Biochemist: What surface does the binder cover on our target, the UPF0102 protein Dtur_1530 from Dictyoglomus turgidum?

The target is: MNNKEIGKLGEDFTVEFLSSRGFIVLERNYKVSFGEIDIIARKGDILIFVEVKTRRNLDFGMPVESVSFEKQNRIKKIAEIYVKNKQLRFKEIRFDIMSIILSPKGEVLNWEYLPNAF

The starting minibinder, 78 residues long, is: MEEAERIREAVEAAIGALEGILEVSEDDDLRREIRFLIRAFRIVQKHFEEGKDEVAVRIFQTRRRYYEELLEEIAASL

This is the structural model for those sequences.
Amino acid sequence: MNNKEIGKLGEDFTVEFLSSRGFIVLERNYKVSFGEIDIIARKGDILIFVEVKTRRNLDFGMPVESVSFEKQNRIKKIAEIYVKNKQLRFKEIRFDIMSIILSPKGEVLNWEYLPNAF
Amino acid sequence: MEEAERIREAVEAAIGALEGILEVSEDDDLRREIRFLIRAFRIVQKHFEEGKDEVAVRIFQTRRRYYEELLEEIAASL
Repeated sequence: MNNKEIGKLGEDFTVEFLSSRGFIVLERNYKVSFGEIDIIARKGDILIFVEVKTRRNLDFGMPVESVSFEKQNRIKKIAEIYVKNKQLRFKEIRFDIMSIILSPKGEVLNWEYLPNAF
Repeated sequence: MEEAERIREAVEAAIGALEGILEVSEDDDLRREIRFLIRAFRIVQKHFEEGKDEVAVRIFQTRRRYYEELLEEIAASL
């Protein structure tokens, strides 16, 4: 499986997880000139921006890898653009991480969701 | 070994109970929560089916709090 297929599987799983928690997905792969946000979702007055990290290794139980400060800042800038462009109203913003481990065949072996990761 | 057997039996029982709730529930939000929880348990179950007991136990224990919180929410909704 190539990296695009792996990324799509991870995003699909994450959308299913978020839906199970009552979130409505607003965007997938929201792109601007200097980067992108994997998933943008909303539940009431809570707006979340989710980074999806998908791996193929069998590293079960390992902690979720952090997002670099440079990438955190980039994501926050993209989120600001999105909020302004859509004129969204909200009471809370979160930047969350979903970490997923896939088998070589693309089956989800494990996952870990970190709300308010940055 | 004995921990793995307990977990395998607990996961099987939980899936059965959750499927039973799906048969009678009309609450869309509850049904979505239950379906995802069943999927999460089936990931553990698949590892047991493949003879990967240690992996199954590790995954279950890593996510134990998540399972317990959702099960309590579901029970409270009944």

Structural biologist: It covers a target helix bearing Phe13, Glu16, Phe17, Ser19, Ser20 and Arg21, a strand running from Leu109 through Trp111 to Glu112, and loop residues including Phe60 and Val108. The binder's second and third helices make the contacts. All structures and binding effects here are computed, and none has been checked by experiment.

Biochemist: Start with binder Phe36 to Ala. How does that variant bind compared with our baseline, the starting design?

Structural biologist: Phe36, on the second helix, rests against target Phe13, Glu16, Phe17, Ser20 and Trp111. The variant is predicted to bind far more weakly. It has no reliable bound model, but a methyl group probably leaves much of that aromatic patch uncovered.

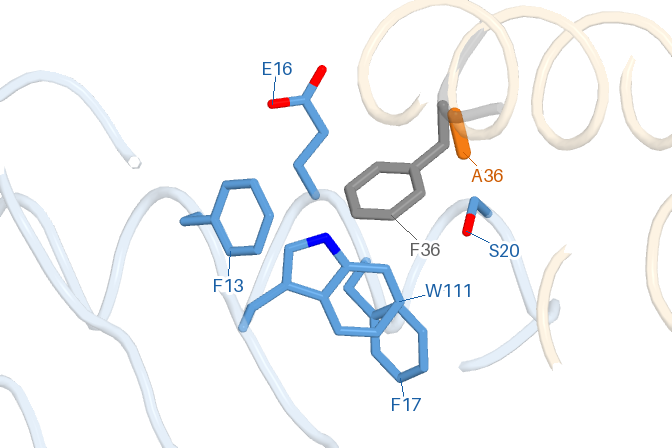
Binder Phe36 to Ala, overlaid on the baseline pose, with the old side chain gray, the new one orange, and target Phe13, Glu16, Phe17, Ser20 and Trp111 blue. The close-ups each come from a single predicted structure, whose polar contacts are dashed; the text goes by what most predictions agree on, which may be fewer bonds.

Biochemist: If we mutate Glu33 to Tyr, should we expect the binder to improve?

Structural biologist: Glu33, on the same helix, forms a salt bridge with target Arg21. No, expect a decline. The variant's placement is uncertain, though a neutral ring cannot keep that charge pairing and may be awkward to accommodate.

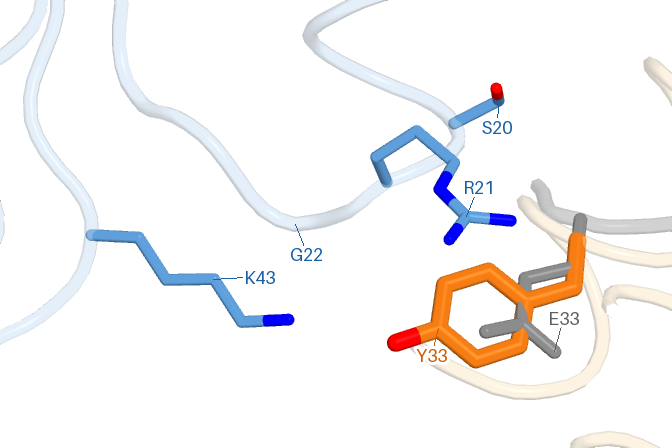
Binder Glu33 to Tyr, with target Ser20, Arg21, Gly22 and Lys43.

Biochemist: Should binder Ile43 to Met be considered a downgrade?

Structural biologist: Ile43, further along the second helix, nestles against target Phe13, Val108 and Leu109. Yes, a predicted downgrade. The new contacts cannot be assigned with confidence. Methionine is also hydrophobic, but its longer, flexible chain may fit less snugly.

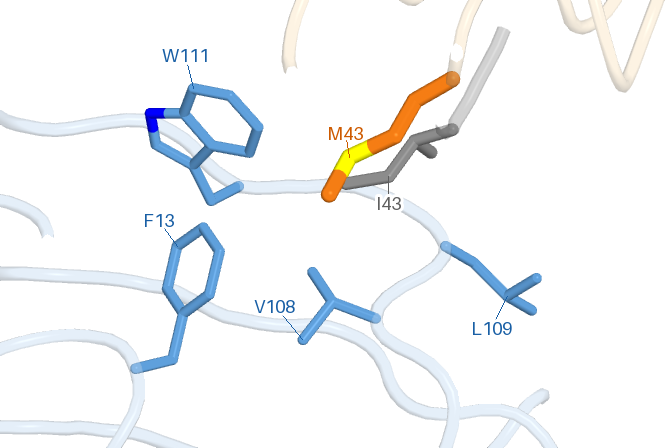
Binder Ile43 to Met, with target Phe13, Val108, Leu109 and Trp111.

Biochemist: If binder Ile43 to Val were the only difference, would binding stay the same?

Structural biologist: The same hydrophobic contacts are involved. No, predicted binding falls sharply, again without a dependable pose. Valine keeps the branching but is a carbon shorter. Taken with methionine, this suggests that both reach and shape matter here.

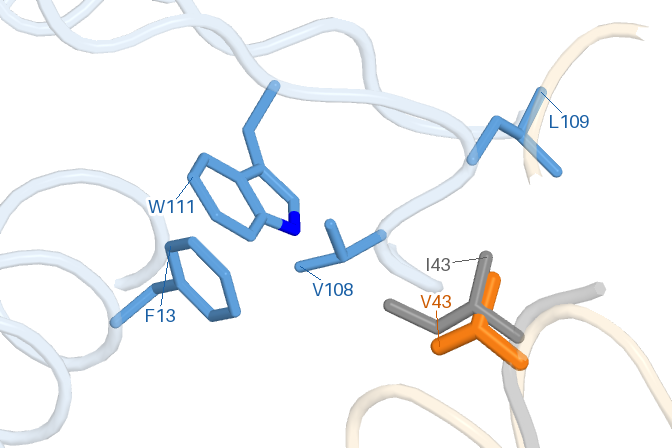
Binder Ile43 to Val, with target Phe13, Val108, Leu109 and Trp111.

Biochemist: How does binder Arg58 to Gly compare with the baseline?

Structural biologist: Arg58, on the third helix, lies against target Phe60. The variant is expected to bind more weakly, and how it docks is unclear. Glycine has no side chain to cover the ring and may also loosen the helix.

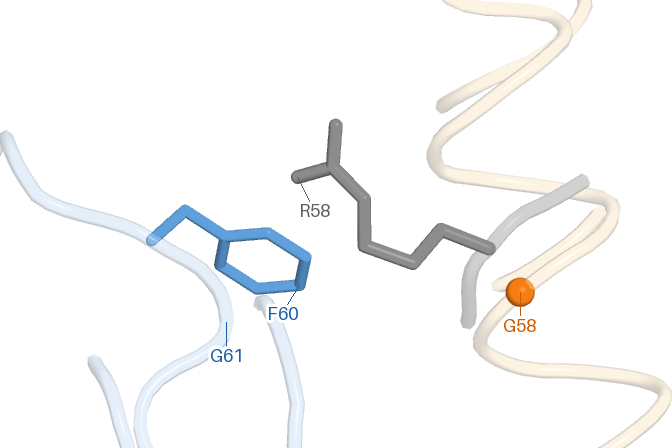
Binder Arg58 to Gly, with target Phe60 and Gly61.

Biochemist: Would mutating Arg63 to Asn improve the binder?

Structural biologist: Arg63, on the third helix, hydrogen-bonds to the backbone of target Trp111 and touches both Trp111 and Glu112. Yes, a large improvement is expected, and this becomes the baseline. Asn63 keeps the hydrogen bond and the Trp111 packing. Binder Ala40 now meets target Trp111, binder Thr62 meets target Glu112, and binder Glu50 no longer sits near the like charge of target Glu107. The shorter side chain plausibly lets the helices settle closer.

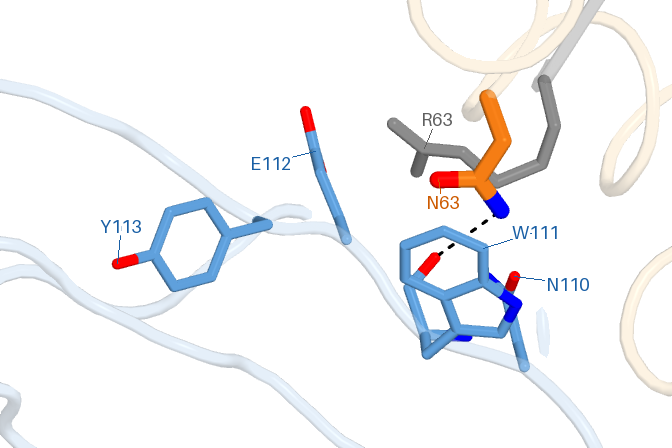
Binder Arg63 to Asn, with target Asn110, Trp111, Glu112 and Tyr113.

Biochemist: Is binder Tyr66 to Arg a step down from that baseline?

Structural biologist: Tyr66, on the third helix, leans on target Phe17 and Trp111. Yes, a steep one in the predictions. No trustworthy pose emerges, but those aromatic residues probably suit a broad ring better than a flexible, charged chain.

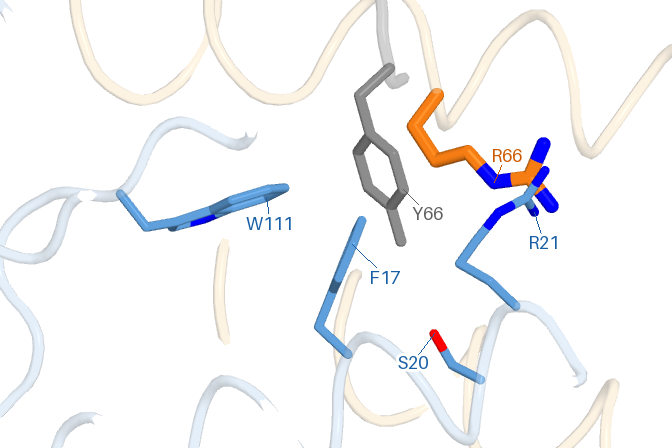
Binder Tyr66 to Arg, overlaid on the baseline pose, with target Phe17, Ser20, Arg21 and Trp111.

Biochemist: With only binder Leu37 to Thr, would binding be unchanged?

Structural biologist: Leu37, on the second helix, makes no consistent contact with the target. No, binding is predicted to decrease. Threonine makes none either, so contacts don't explain the result. It may support the binder's helix less well.

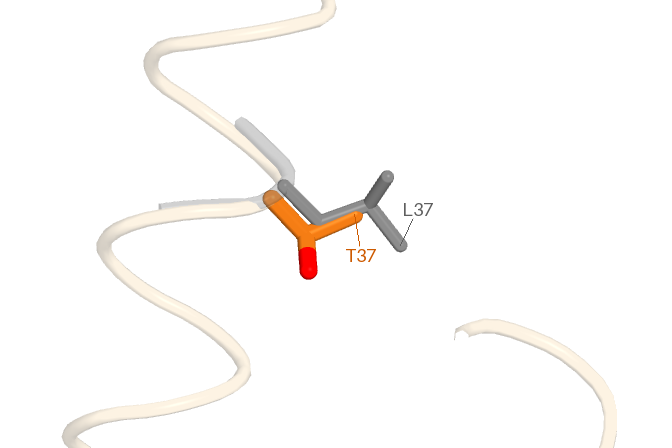
Binder Leu37 to Thr, with no target residue near enough to show.

Biochemist: How does the variant with binder Tyr67 to Arg bind?

Structural biologist: Tyr67, on the third helix, also lacks a lasting target contact. Modelled binding is weaker than the baseline's. Arg67 gains no partner, and binder Ala40 loses its contact with target Trp111, which hints at an indirect shift in how the helices sit.

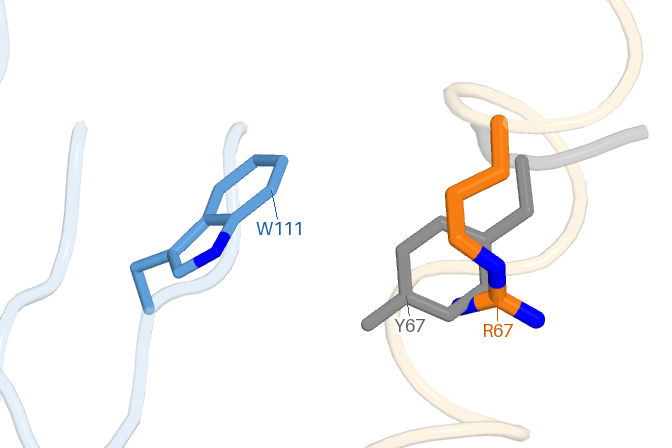
Binder Tyr67 to Arg, with target Trp111.

Biochemist: Should we expect a gain from binder Asp29 to Gln?

Structural biologist: Asp29, early in the second helix, has no regular partner on the target. Yes, improvement is expected, and the mutation joins Asn63 in the baseline. Gln29 hydrogen-bonds to the backbone of target Ser19 and Ser20, while binder Arg32 loses contact with that Ser20. Glutamine is longer than aspartate and can donate hydrogen bonds, which probably lets it engage those backbone groups.

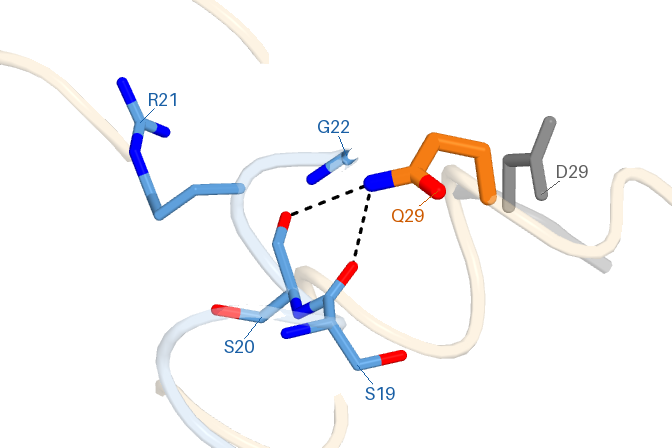
Binder Asp29 to Gln, with target Ser19, Ser20, Arg21 and Gly22.

Biochemist: Would binder Phe36 to Val count as a downgrade?

Structural biologist: Phe36 still sits among target Phe13, Glu16, Phe17, Ser20 and Trp111. Yes, a severe one is predicted. The bound arrangement is unresolved, but valine is probably too small to span the patch.

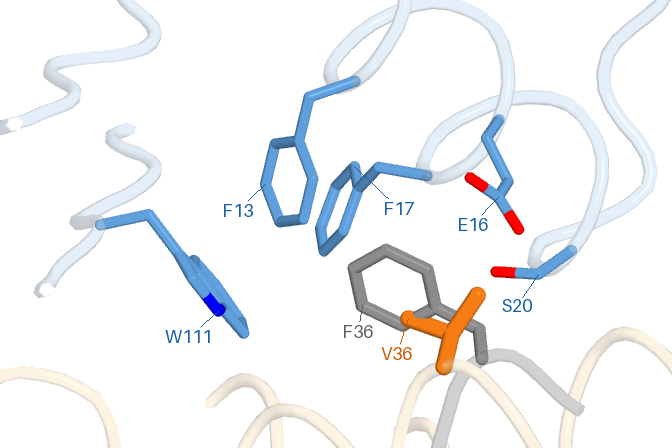
Binder Phe36 to Val, with target Phe13, Glu16, Phe17, Ser20 and Trp111.

Biochemist: And with binder Phe36 to Leu, would binding hold steady?

Structural biologist: That replaces the same ring in the same patch. No, computed binding drops a long way, with no convincing pose. Since alanine, valine and leucine all fall short, the site seems to need a large, flat aromatic face.

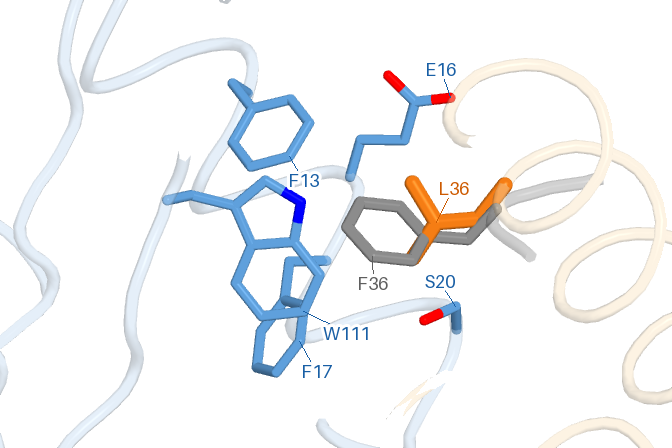
Binder Phe36 to Leu, with target Phe13, Glu16, Phe17, Ser20 and Trp111.

Biochemist: How does binder Arg39 to Glu compare?

Structural biologist: Arg39, on the second helix, touches target Phe13 and forms a salt bridge with target Glu16. The variant is predicted to bind much more weakly. Glu39 still touches Phe13 but puts a negative charge beside Glu16, likely turning attraction into repulsion.

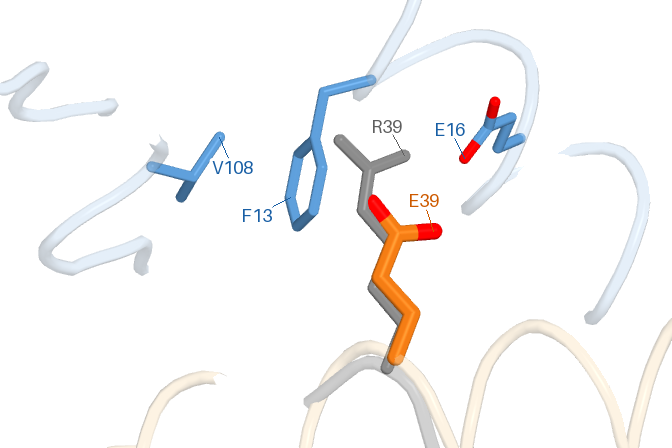
Binder Arg39 to Glu, with target Phe13, Glu16 and Val108.

Biochemist: On the present baseline, would Glu33 to Tyr improve the binder?

Structural biologist: Here Glu33 rests against target Ser20, without the salt bridge. No, expect a large decline. Tyr33 keeps that contact and binder His47 gains one with target Phe60. However, binder Gln29 loses its hydrogen bond to target Ser20, and binder Ala40 parts from target Trp111. A lost salt bridge cannot explain tyrosine's showing on both baselines, so its bulk may be disturbing the fit.

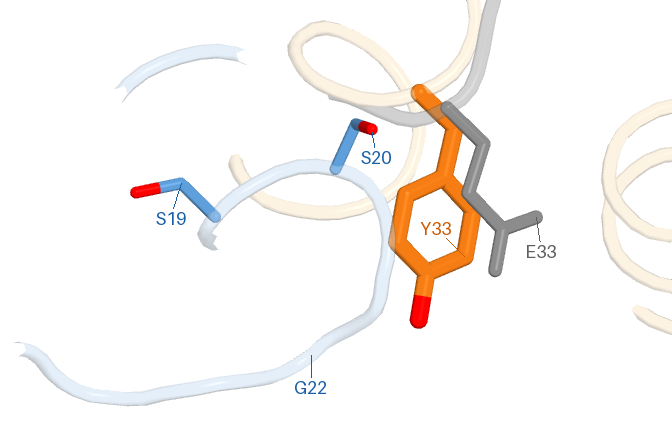
Binder Glu33 to Tyr, with target Ser19, Ser20 and Gly22.

Biochemist: Should we regard binder Leu70 to Ala as a downgrade?

Structural biologist: Leu70, on the third helix, only grazes target Arg21. No, it is a large predicted upgrade, and the baseline takes it on. Ala70 also just brushes Arg21, but binder Glu33 regains its salt bridge with that arginine. This pairing may contribute, though why it returns is unclear.

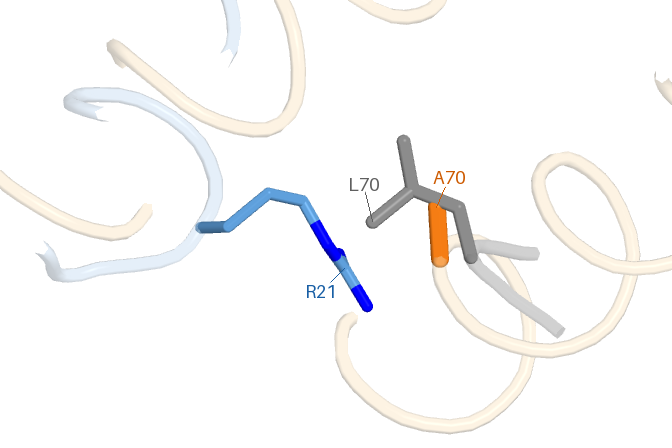
Binder Leu70 to Ala, with target Arg21.

Biochemist: If binder Ala70 to Tyr were the only change, would binding remain the same?

Structural biologist: Ala70 has only that glancing contact with target Arg21. Yes, predicted binding is about the same, so the baseline keeps alanine. Tyr70 hydrogen-bonds to target Ser20 and lies against Ser20 and Arg21. Binder Arg32 picks up target Ser19, and binder Tyr66 picks up target Tyr113. Meanwhile target Arg21 loses both its salt bridge with binder Glu33 and its contact with binder Tyr66. Gains and losses may cancel, and small size alone evidently doesn't explain alanine's advantage over leucine.

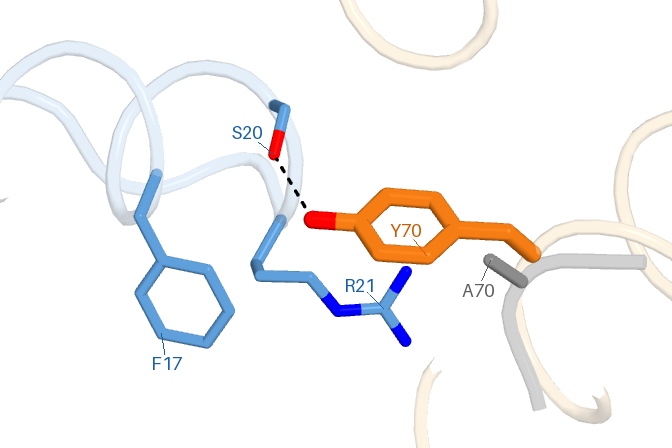
Binder Ala70 to Tyr, with target Phe17, Ser20 and Arg21.

Biochemist: Which design comes out best overall?

Structural biologist: The one combining Arg63 to Asn, Asp29 to Gln and Leu70 to Ala. It is predicted to bind far better than the start, and its interface is modelled with confidence.

Its sequence is: MEEAERIREAVEAAIGALEGILEVSEDDQLRREIRFLIRAFRIVQKHFEEGKDEVAVRIFQTNRRYYEEALEEIAASL

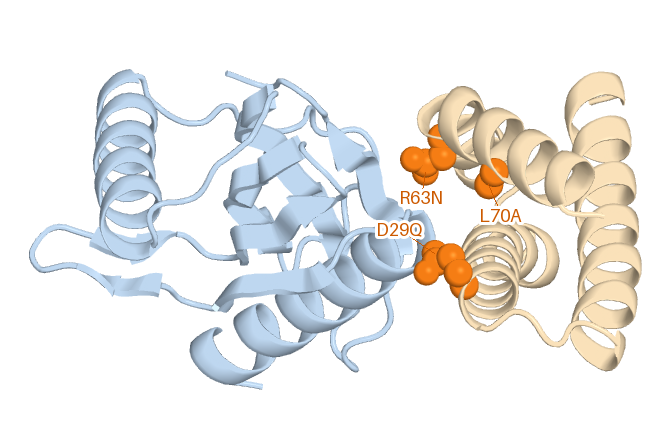
The final complex, with the target pale blue, the binder pale orange, and side chains that differ from the start as orange spheres.

Biochemist: So what does this target want from a binder?

Structural biologist: The predictions favor a closely fitted hydrophobic center: aromatic rings at binder positions 36 and 66 against target Phe17 and Trp111, and isoleucine at 43 against target Phe13, Val108 and Leu109. Around it, they favor amides that reach the target's backbone, Gln29 and Asn63, and complementary charges, with binder Arg39 facing target Glu16 and binder Glu33, Glu69 and Glu73 around target Arg21. At binder position 70, alanine and tyrosine do about equally well, and leucine is the poorer choice.

On the binder, they argue against aliphatic replacements at 36, valine or methionine at 43, arginine at 66, a negative charge at 39, tyrosine at 33 and glycine at 58. They also favor keeping Leu37 and Tyr67, which may support the interface without directly gripping the target.